# Covering a strand and its loops on a mosquito peptidase

The surface to be covered here is a mixed one: strands carrying aromatic side chains, flanked by loops that expose lysines, an asparagine-rich stretch and plenty of free backbone. It belongs to pyroglutamyl-peptidase I from mosquitoes (Culicidae), an enzyme that clips pyroglutamate from the front end of peptides. The binder is a 74-residue miniprotein. All of this is computation: nobody has made or tested any of these proteins, and every effect on binding is a prediction.

Target sequence: MPEKIIIVTGFGPFAGHEERNASWEAVKLLPDVFHFRKDAYQLRKYQVPVIYEEVNRILPQIWNQNPDLVVHVGVNGTINTINLEHFSYTFGYSKPDFAQHYLPSDKITLNGKHANEKECAMLKTNLNVERLVKELNLETNVACCCSTNVGNYLCGYIYVKSLDVNQDRTLFVHVPEVNEPYTSEQTMTTIYNVIGKCLEQLAAEHKLS

Starting binder sequence: SDDPEEVRRYVTDEDLEELRVVLREMREDGLEEVEIDLGDYTYVLDADGNLYVYDADTGELLARAEIERVRVRR

A model of the two together, with the target as the first chain:
Amino acid sequence: MPEKIIIVTGFGPFAGHEERNASWEAVKLLPDVFHFRKDAYQLRKYQVPVIYEEVNRILPQIWNQNPDLVVHVGVNGTINTINLEHFSYTFGYSKPDFAQHYLPSDKITLNGKHANEKECAMLKTNLNVERLVKELNLETNVACCCSTNVGNYLCGYIYVKSLDVNQDRTLFVHVPEVNEPYTSEQTMTTIYNVIGKCLEQLAAEHKLS
Amino acid sequence: SDDPEEVRRYVTDEDLEELRVVLREMREDGLEEVEIDLGDYTYVLDADGNLYVYDADTGELLARAEIERVRVRR
């Protein structure tokens, strides 16, 4: 039987501005095994530096594992809910990363089935974000929202690059700062529940073996 | 207002073309509003075609236009 793998990423801290990154503080608390129905998934966790070159290096390593689900997690200091992102932009990446490196173009090069689409400005997850949020809010006292504001920086960059690989199996989750208002454990528990709801949708669509 | 010269202070022709693609795609997907960060500005675009340009640092509204009425110069 092929390995059943879930991948979750968080972003690392960066010098001069943060002691820790709330996304990694939550992700690192996730268990190594995720049980879903009769299956045990390996839950593999990656801390990604806020550097374009590191995203470019890590994503092939992630997707070559043939994961059933990839969840990217990033911090947004302006929110007080856990936000599930509908889509990411293919353009607008003009800011330098934390290592002060620029992309060669602020528009990403699409591969796969999107490679020849001149007018592709966004890539959307095929997971039903509205249903995920609705179900999560019925089951937890941590507030979740749908969002169309992933941004045009490293969060948007990693998301669009993974959506270009697989729109069916990719989601981005924005989390607030630690204790503003949720503890890292509350945030981790919510991410754990997000994973479960994503697997339910994939199972219902016959996308899990 | 609808003055295309005012909004052009903050939006290049290339950005206008991308925003028009975004508008079409958001309508097809049923999205009512999106936010886009391009350089020093934050753009808010709604499904009716209203573009709002904000200063990314201060949050001040700098310009507003109906994007389908703003001509790309050529």
């Amino acid at each position: 039987m092929p390995e059943k793998i879930i991948i979750v990423t968080g972003f690392g801290p960066f010098a001069g501005h943060e002691e820790r990154n709330a996304s990694w503080e939550a992700v690192k608390l996730l268990p190594d095994v995720f049980h879903f129905r009769k299956d045990a998934y390996q839950l593999r966790k990656y801390q990604v530096p806020v550097i374009y070159e590191e995203v470019n290096r890590i994503l092939p390593q992630i997707w070559n594992q043939n994961p059933d689900l990839v969840v990217h997690v990033g911090v947004n200091g302006t929110i007080n809910t856990i936000n599930l992102e509908h889509f990411s932009y293919t353009f607008g990446y003009s800011k330098p990363d934390f290592a002060q490196h620029y992309l060669p173009s602020d528009k990403i090069t699409l591969n796969g089935k999107h490679a020849n689409e001149k007018e592709c400005a966004m890539l959307k997850t095929n997971l039903n974000v509205e249903r995920l949020v609705k179900e999560l809010n019925l089951e937890t006292n941590v507030a979740c929202c749908c969002s169309t504001n992933v941004g045009n920086y490293l969060c948007g960059y990693i998301y669009v690059k993974s959506l270009d690989v697989n729109q069916d199996r990719t989601l981005f989750v924005h989390v607030p700062e630690v204790n503003e208002p949720y503890t890292s454990e509350q945030t981790m528990t919510t991410i754990y529940n997000v994973i479960g709801k994503c697997l339910e949708q994939l199972a219902a669509e016959h996308k899990l073996s | 207002s609808d003055d295309p010269e005012e909004v052009r202070r903050y939006v290049t022709d290339e950005d206008l073309e991308e925003l028009r693609v975004v508008l079409r795609e958001m309508r097809e997907d049923g999205l009512e509003e999106v936010e886009i960060d391009l350089g020093d500005y934050t753009y808010v675009l709604d499904a009716d075609g209203n573009l709002y340009v904000y200063d990314a640092d201060t949050g001040e509204l700098l310009a507003r236009a109906e994007i389908e009425r703003v001509r790309v110069r050529r």

On the target, the greasy part of the site is Phe87, Tyr89, Phe91 and Met122. Around it sit Lys107, Glu119, Cys120, Ala121 and Lys124, with Thr148, Asn149 and Asn152 on a nearby loop. The binder meets this surface with its second helix, its first strand and the loop joining them. The starting design is the first baseline, and a variant replaces it only if it is predicted to bind better. Each old contact is described before the result, so there is time to guess.

## The helix and the strand behind it

The first variant combines p.Val21Ile and p.Val34Thr. On the binder's helix, Val21 rests against the target's Glu119 and Ala121; on the strand, Val34 covers Phe87. The pair is much less likely to bind, by the model, and the baseline stays. The model no longer settles on a placement, so there are no new contacts to read. Thr34 puts a polar group against an aromatic ring, which may contribute, but the two substitutions can't be separated.

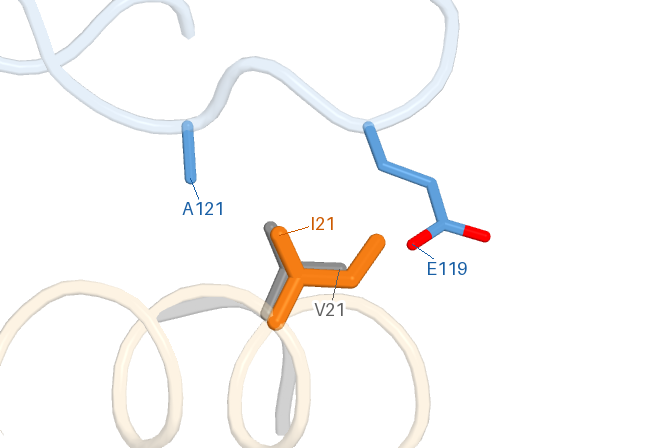
p.Val21Ile near the target's Glu119 and Ala121, with the old side chain in gray, the new one in orange and the target in blue. Throughout, dashed lines are the polar contacts of just the one model drawn; the text follows the consensus of the predictions, so the two can differ.

Next comes p.Leu38Ala, alone. Leu38 lies further along the binder's strand, against the target's Phe91 and Gly92. Predicted binding is sharply reduced, and the baseline holds. Again the binder has no reliable placement. Since this is a single substitution, the loss belongs to it: alanine is probably too small to fill the space beside Phe91.

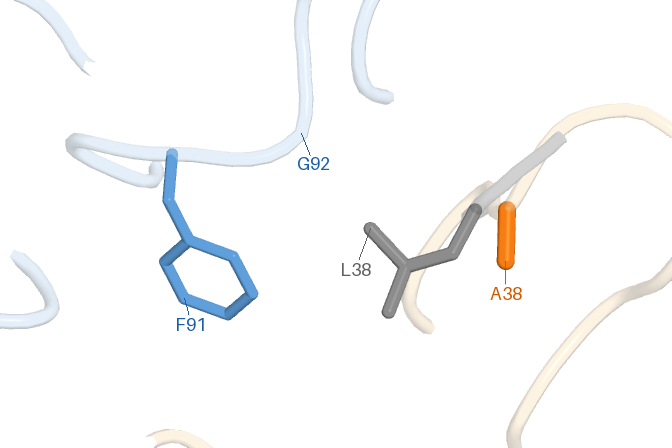
p.Leu38Ala beside the target's Phe91 and Gly92.

Another variant joins p.Met26Glu on the helix to p.Glu35Val on the strand. Met26 only grazes the target's Met122. Glu35 does more: its backbone hydrogen-bonds to Tyr89, while its side chain hydrogen-bonds to Asn149 and lies against it. The double change is predicted to bind far worse, so it is dropped. No dependable pose remains. Valine can't make the side-chain hydrogen bond to Asn149, a plausible part of the cost, though Glu26 may share the blame.

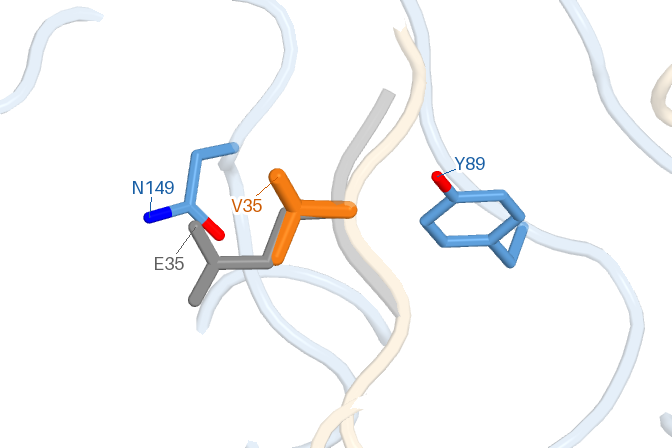
p.Glu35Val near the target's Tyr89 and Asn149.

## The start of the strand and the loop before it

With p.Glu33Gln, the substitution falls at the first strand position, where Glu33 reaches the target's Thr148 through a backbone hydrogen bond. Predicted binding is essentially unchanged, and the baseline is kept. Gln33 makes the same backbone hydrogen bond, and Leu31 of the binder now also touches His86. The likely reason for the tie is that the side chain, charged or neutral, takes little part.

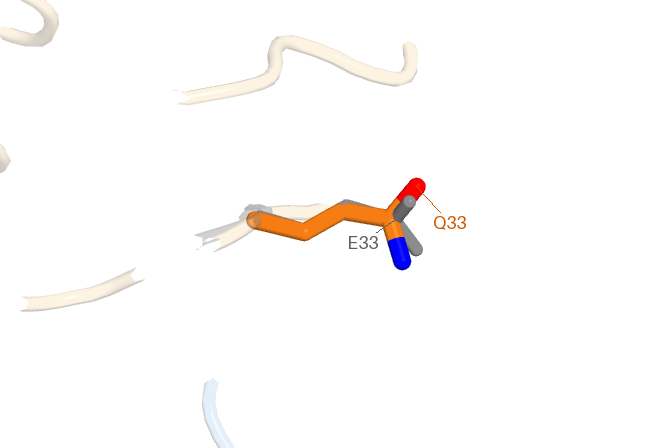
p.Glu33Gln, with no target residue close enough to be drawn.

The following variant pairs p.Asp29Gly with p.Val34Ile. Asp29, near the end of the helix, lies against the target's Lys124, and Val34 covers Phe87. By the model, this version is much less likely to bind; the baseline survives. The predicted placement is lost. Glycine gives up a negative charge next to a lysine, which could hurt, but the extra bulk of Ile34 is an equally open explanation.

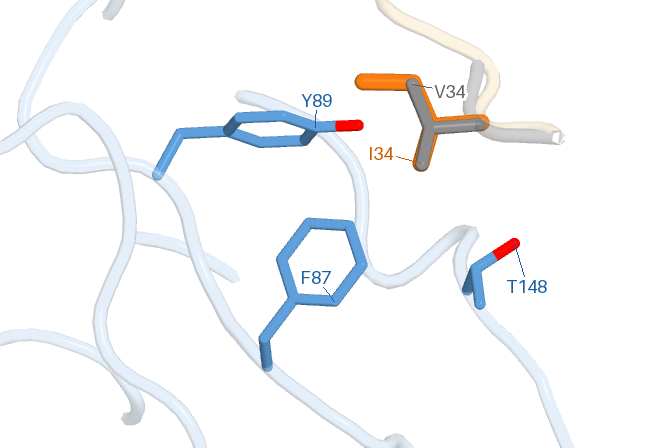
p.Val34Ile near the target's Phe87, Tyr89 and Thr148.

Then p.Glu25Lys and p.Leu31Gln are made together. Glu25 sits mid-interface on the helix, touching the target's Cys120, Ala121 and Met122, and its side chain hydrogen-bonds to the backbone of the latter two. Leu31, in the loop, covers Phe87. The pair is predicted to bind far worse and goes no further. With no settled pose, only the chemistry can be judged: Lys25 reverses a charge and Gln31 puts a polar group on an aromatic ring. Either could be at fault.

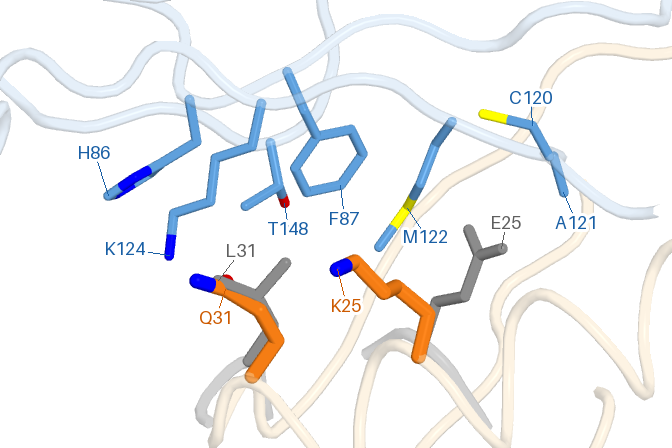
p.Glu25Lys and p.Leu31Gln near the target's His86, Phe87, Cys120, Ala121, Met122, Lys124 and Thr148.

## The middle of the strand

Here p.Ile36Phe is combined with p.Asp37Gln. Ile36 nestles against the target's Tyr89 and Phe91, and Asp37 gives a backbone hydrogen bond to Asn152. Predicted binding is reduced, plainly though not drastically, and the baseline remains. Both new residues keep the contacts of the old ones. What disappears is elsewhere: the side-chain hydrogen bond from the binder's Arg24 to the backbone of Glu119. Perhaps the larger Phe36 fits less comfortably, but the contacts don't settle it.

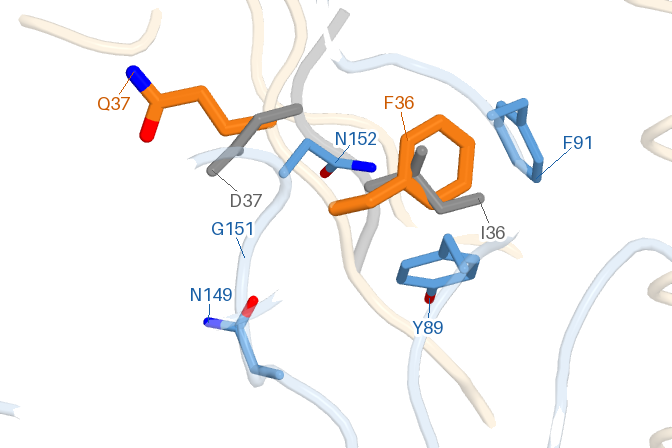
p.Ile36Phe and p.Asp37Gln near the target's Tyr89, Phe91, Asn149, Gly151 and Asn152.

The same p.Ile36Phe returns, now with p.Val34Phe. In the baseline, Val34 covers the target's Phe87 while Ile36 covers Tyr89 and Phe91. This double-phenylalanine version is much less likely to bind, according to the model, and is not carried forward. The binder can't be placed with any confidence. Two bulky rings at neighboring contact positions may simply be too large for the space, although their effects can't be divided.

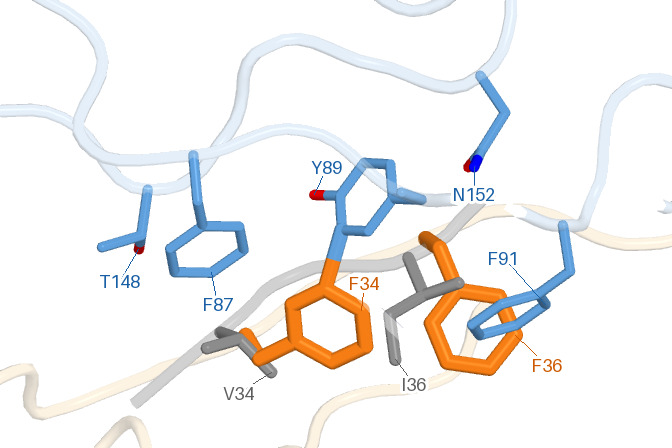
p.Val34Phe and p.Ile36Phe near the target's Phe87, Tyr89, Phe91, Thr148 and Asn152.

## Both faces of the interface

Back on the helix, p.Val21Leu is tried alone. Val21 still rests against the target's Glu119 and Ala121. The model sees no real difference in binding, and the baseline doesn't change. Leu21 touches the same two residues, so the added bulk seems to be tolerated without being useful.

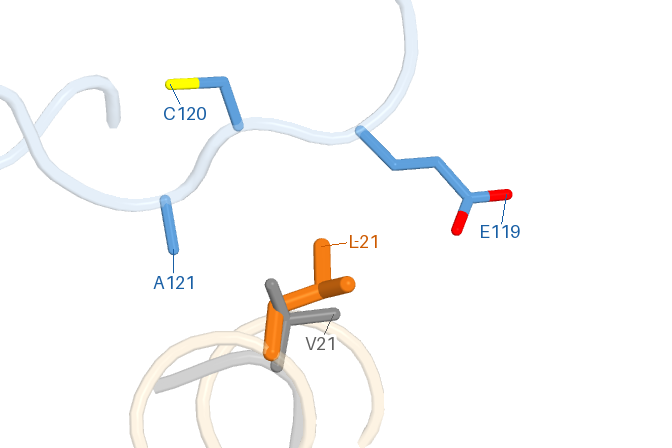
p.Val21Leu near the target's Glu119, Cys120 and Ala121.

A variant with p.Glu18Gln and p.Ile36Leu touches helix and strand at once. Glu18 lies against the target's Phe91 and forms a salt bridge with Lys107; Ile36 covers Tyr89 and Phe91. The pair is predicted to bind better and becomes the new baseline. Gln18 keeps Phe91 but loses the salt bridge, and Leu36 keeps both its aromatic neighbors. Nearby, Val22 now reaches Tyr89, Leu31 reaches His86 and Val34 reaches Thr148. These extra contacts may outweigh the lost charge pairing, though which substitution brings them is unknown.

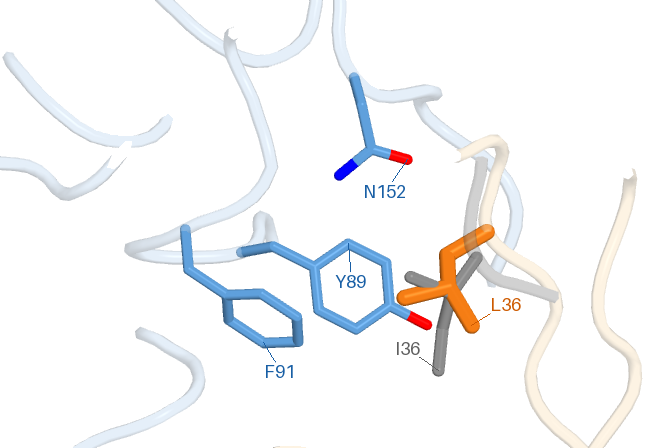
p.Ile36Leu near the target's Tyr89, Phe91 and Asn152.

On that new baseline, p.Glu25Leu revisits the helix position that touches Cys120, Ala121 and Met122 and hydrogen-bonds through its side chain to the backbone of Ala121 and Met122. Predicted binding is reduced, and the baseline stands. Leu25 touches only Met122. This time the position is tested alone, and the likely cause is that leucine can't replace the lost side-chain hydrogen bonds.

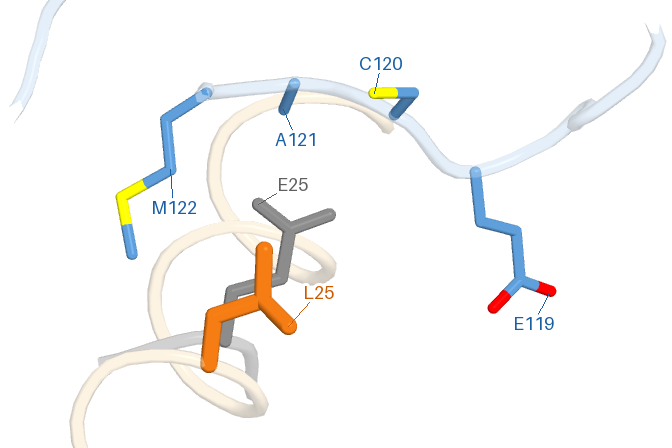
p.Glu25Leu near the target's Glu119, Cys120, Ala121 and Met122.

## The strand beside the asparagine loop

Now p.Glu33Tyr and p.Glu35Lys arrive together. Glu33 offers its backbone to the target's Thr148. Glu35 has backbone hydrogen bonds with Tyr89 and Thr148, plus a side-chain hydrogen bond to Asn149 and contact with it. The variant is predicted to bind worse, so the baseline is unaltered. All the backbone hydrogen bonds persist, but Lys35 only lies against Asn149 without hydrogen-bonding to it, and Val22 loses Tyr89. The missing hydrogen bond probably matters; the share owed to Tyr33 is unclear.

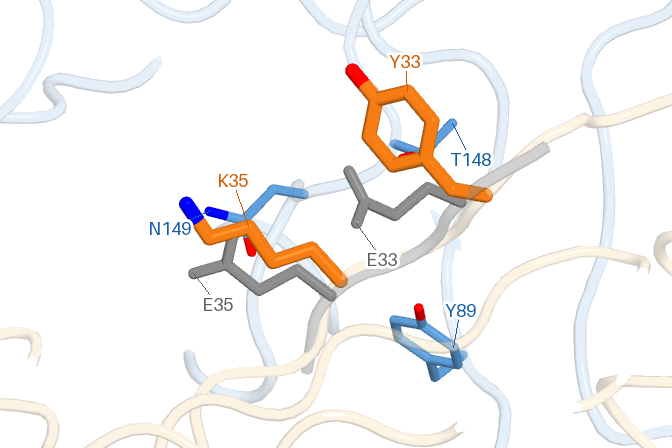
p.Glu33Tyr and p.Glu35Lys near the target's Tyr89, Thr148 and Asn149.

Attention moves to the loop with p.Leu31Phe, accompanied by p.Val72Phe near the binder's far end. Leu31 touches the target's His86, Phe87 and Thr148, whereas Val72 has no steady contact with the target. Predicted binding is improved, and this pair is the new baseline. Phe31 keeps every contact of the leucine and adds Lys124; Phe72 still touches nothing steadily. A wider aromatic surface at 31 is the likelier source of the gain, but the pair was never split.

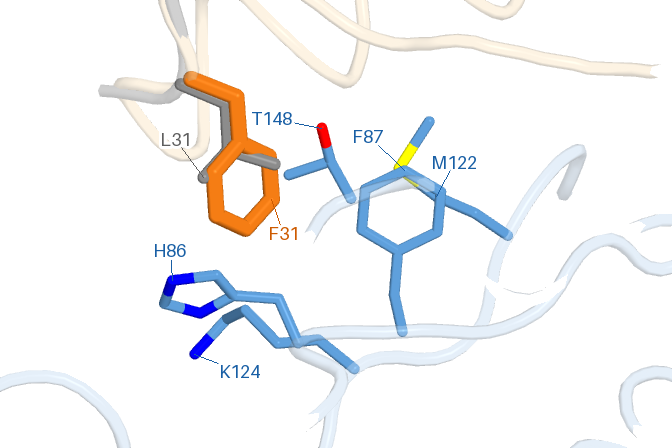
p.Leu31Phe near the target's His86, Phe87, Met122, Lys124 and Thr148.

Two adjacent strand residues change in p.Val34Arg with p.Glu35His. Val34 covers the target's Phe87 and Thr148; Glu35 holds Asn149 with its side chain and Tyr89 and Thr148 with its backbone. The model predicts a large drop in binding, and the baseline is retained. No trustworthy pose emerges. A long, charged arginine is a poor stand-in for a small greasy valine, which may explain much of it, but His35 changes a key contact too.

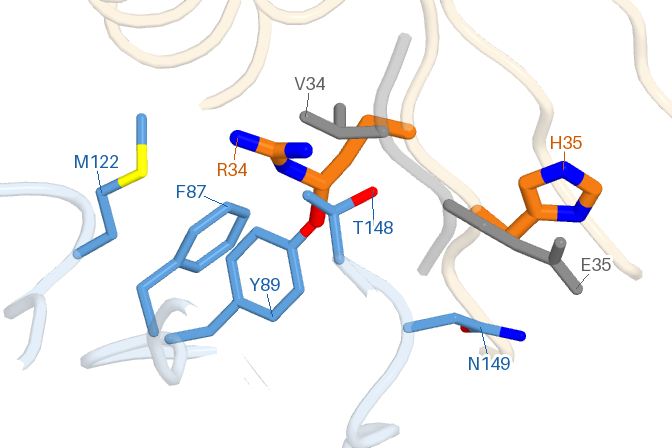
p.Val34Arg and p.Glu35His near the target's Phe87, Tyr89, Met122, Thr148 and Asn149.

## The helix edge and the end of the strand

Arg24 is replaced in p.Arg24Asn. In the current baseline this helix residue makes only fleeting contact with the target's Glu119. Binding is predicted to be about the same, so nothing is carried forward. Asn24 has no steady contact at all, which suggests that the arginine's brief touch is worth little here, despite the opposite charges.

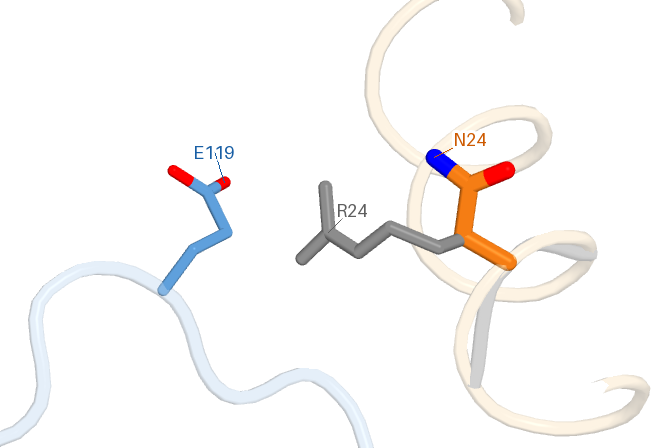
p.Arg24Asn near the target's Glu119.

Next, p.Met26Leu is combined with p.Leu38Met. Met26 skims the target's Met122, and Leu38 covers Phe91. This version is far less likely to bind, by the model, and the baseline holds. Leu26 still skims Met122, and Met38 even adds Gly92. Elsewhere, Val34 loses Thr148, and Glu35 trades its side-chain hydrogen bond to Asn149 for a backbone one. Those shifts hardly seem enough for so large a drop, so the reason stays open.

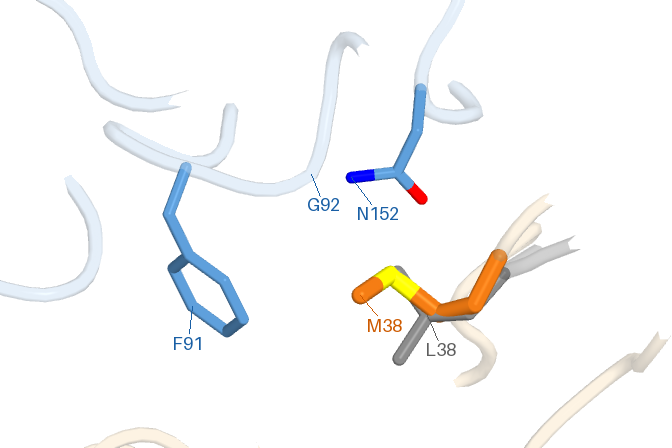
p.Leu38Met near the target's Phe91, Gly92 and Asn152.

With p.Val21Asn, position 21 is tested once more, alone. Val21 rests against the target's Glu119 and Ala121. Asn21 is predicted to bind better, and it enters the baseline. Curiously, it touches the same two residues more lightly than valine does, so contacts don't explain the gain. One possibility is that a polar side chain suits a spot beside a charged glutamate.

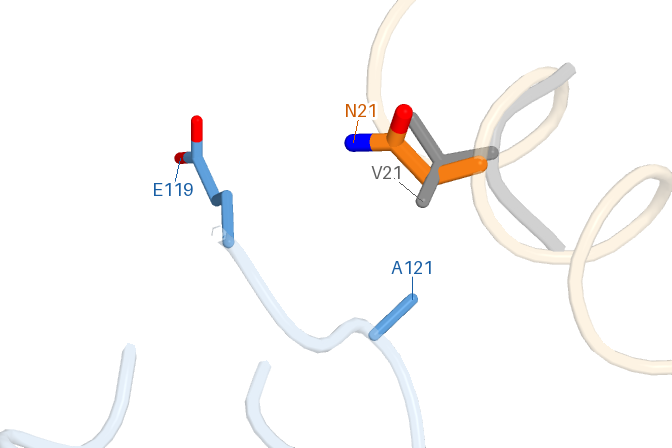
p.Val21Asn near the target's Glu119 and Ala121.

## The assembled interface

That variant is the overall best, and the model rates it far more likely to bind than the starting design. It carries p.Glu18Gln, p.Val21Asn, p.Leu31Phe, p.Ile36Leu and p.Val72Phe.

Final binder sequence: SDDPEEVRRYVTDEDLEQLRNVLREMREDGFEEVELDLGDYTYVLDADGNLYVYDADTGELLARAEIERVRFRR

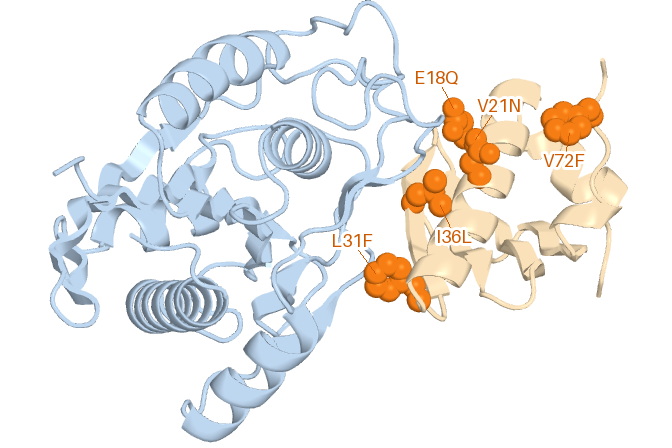
The whole final complex, with the target in pale blue, the binder in pale orange and the side chains that differ from the start as orange spheres.

## What this target wants from a binder

The predictions favor a greasy strand face. Leu38 against Phe91 is the clearest case, since alanine alone ruins the predicted binding, and methionine did no better in a pair. Val34, over Phe87 and Thr148, is best left alone: threonine, isoleucine, phenylalanine and arginine all came with large losses, though always beside another change. At 36, leucine came with a gain and phenylalanine with losses, again only in pairs.

They also favor glutamate at two places. Glu25 hydrogen-bonds to the backbone of Ala121 and Met122, and leucine alone is a step down. Glu35 hydrogen-bonds to Asn149, and every pair that replaced it fared worse. In the loop, a large aromatic at 31 looks well suited to His86, Phe87, Lys124 and Thr148, while the pair that put glutamine there failed.

The rim is more forgiving. Glutamine at 33 and asparagine at 24 change little, and asparagine at 21 helps where leucine is neutral. So the things to avoid are shrinking Leu38, giving up Glu25's hydrogen bonds, crowding or charging the middle of the strand, and assuming that more contact always means better predicted binding.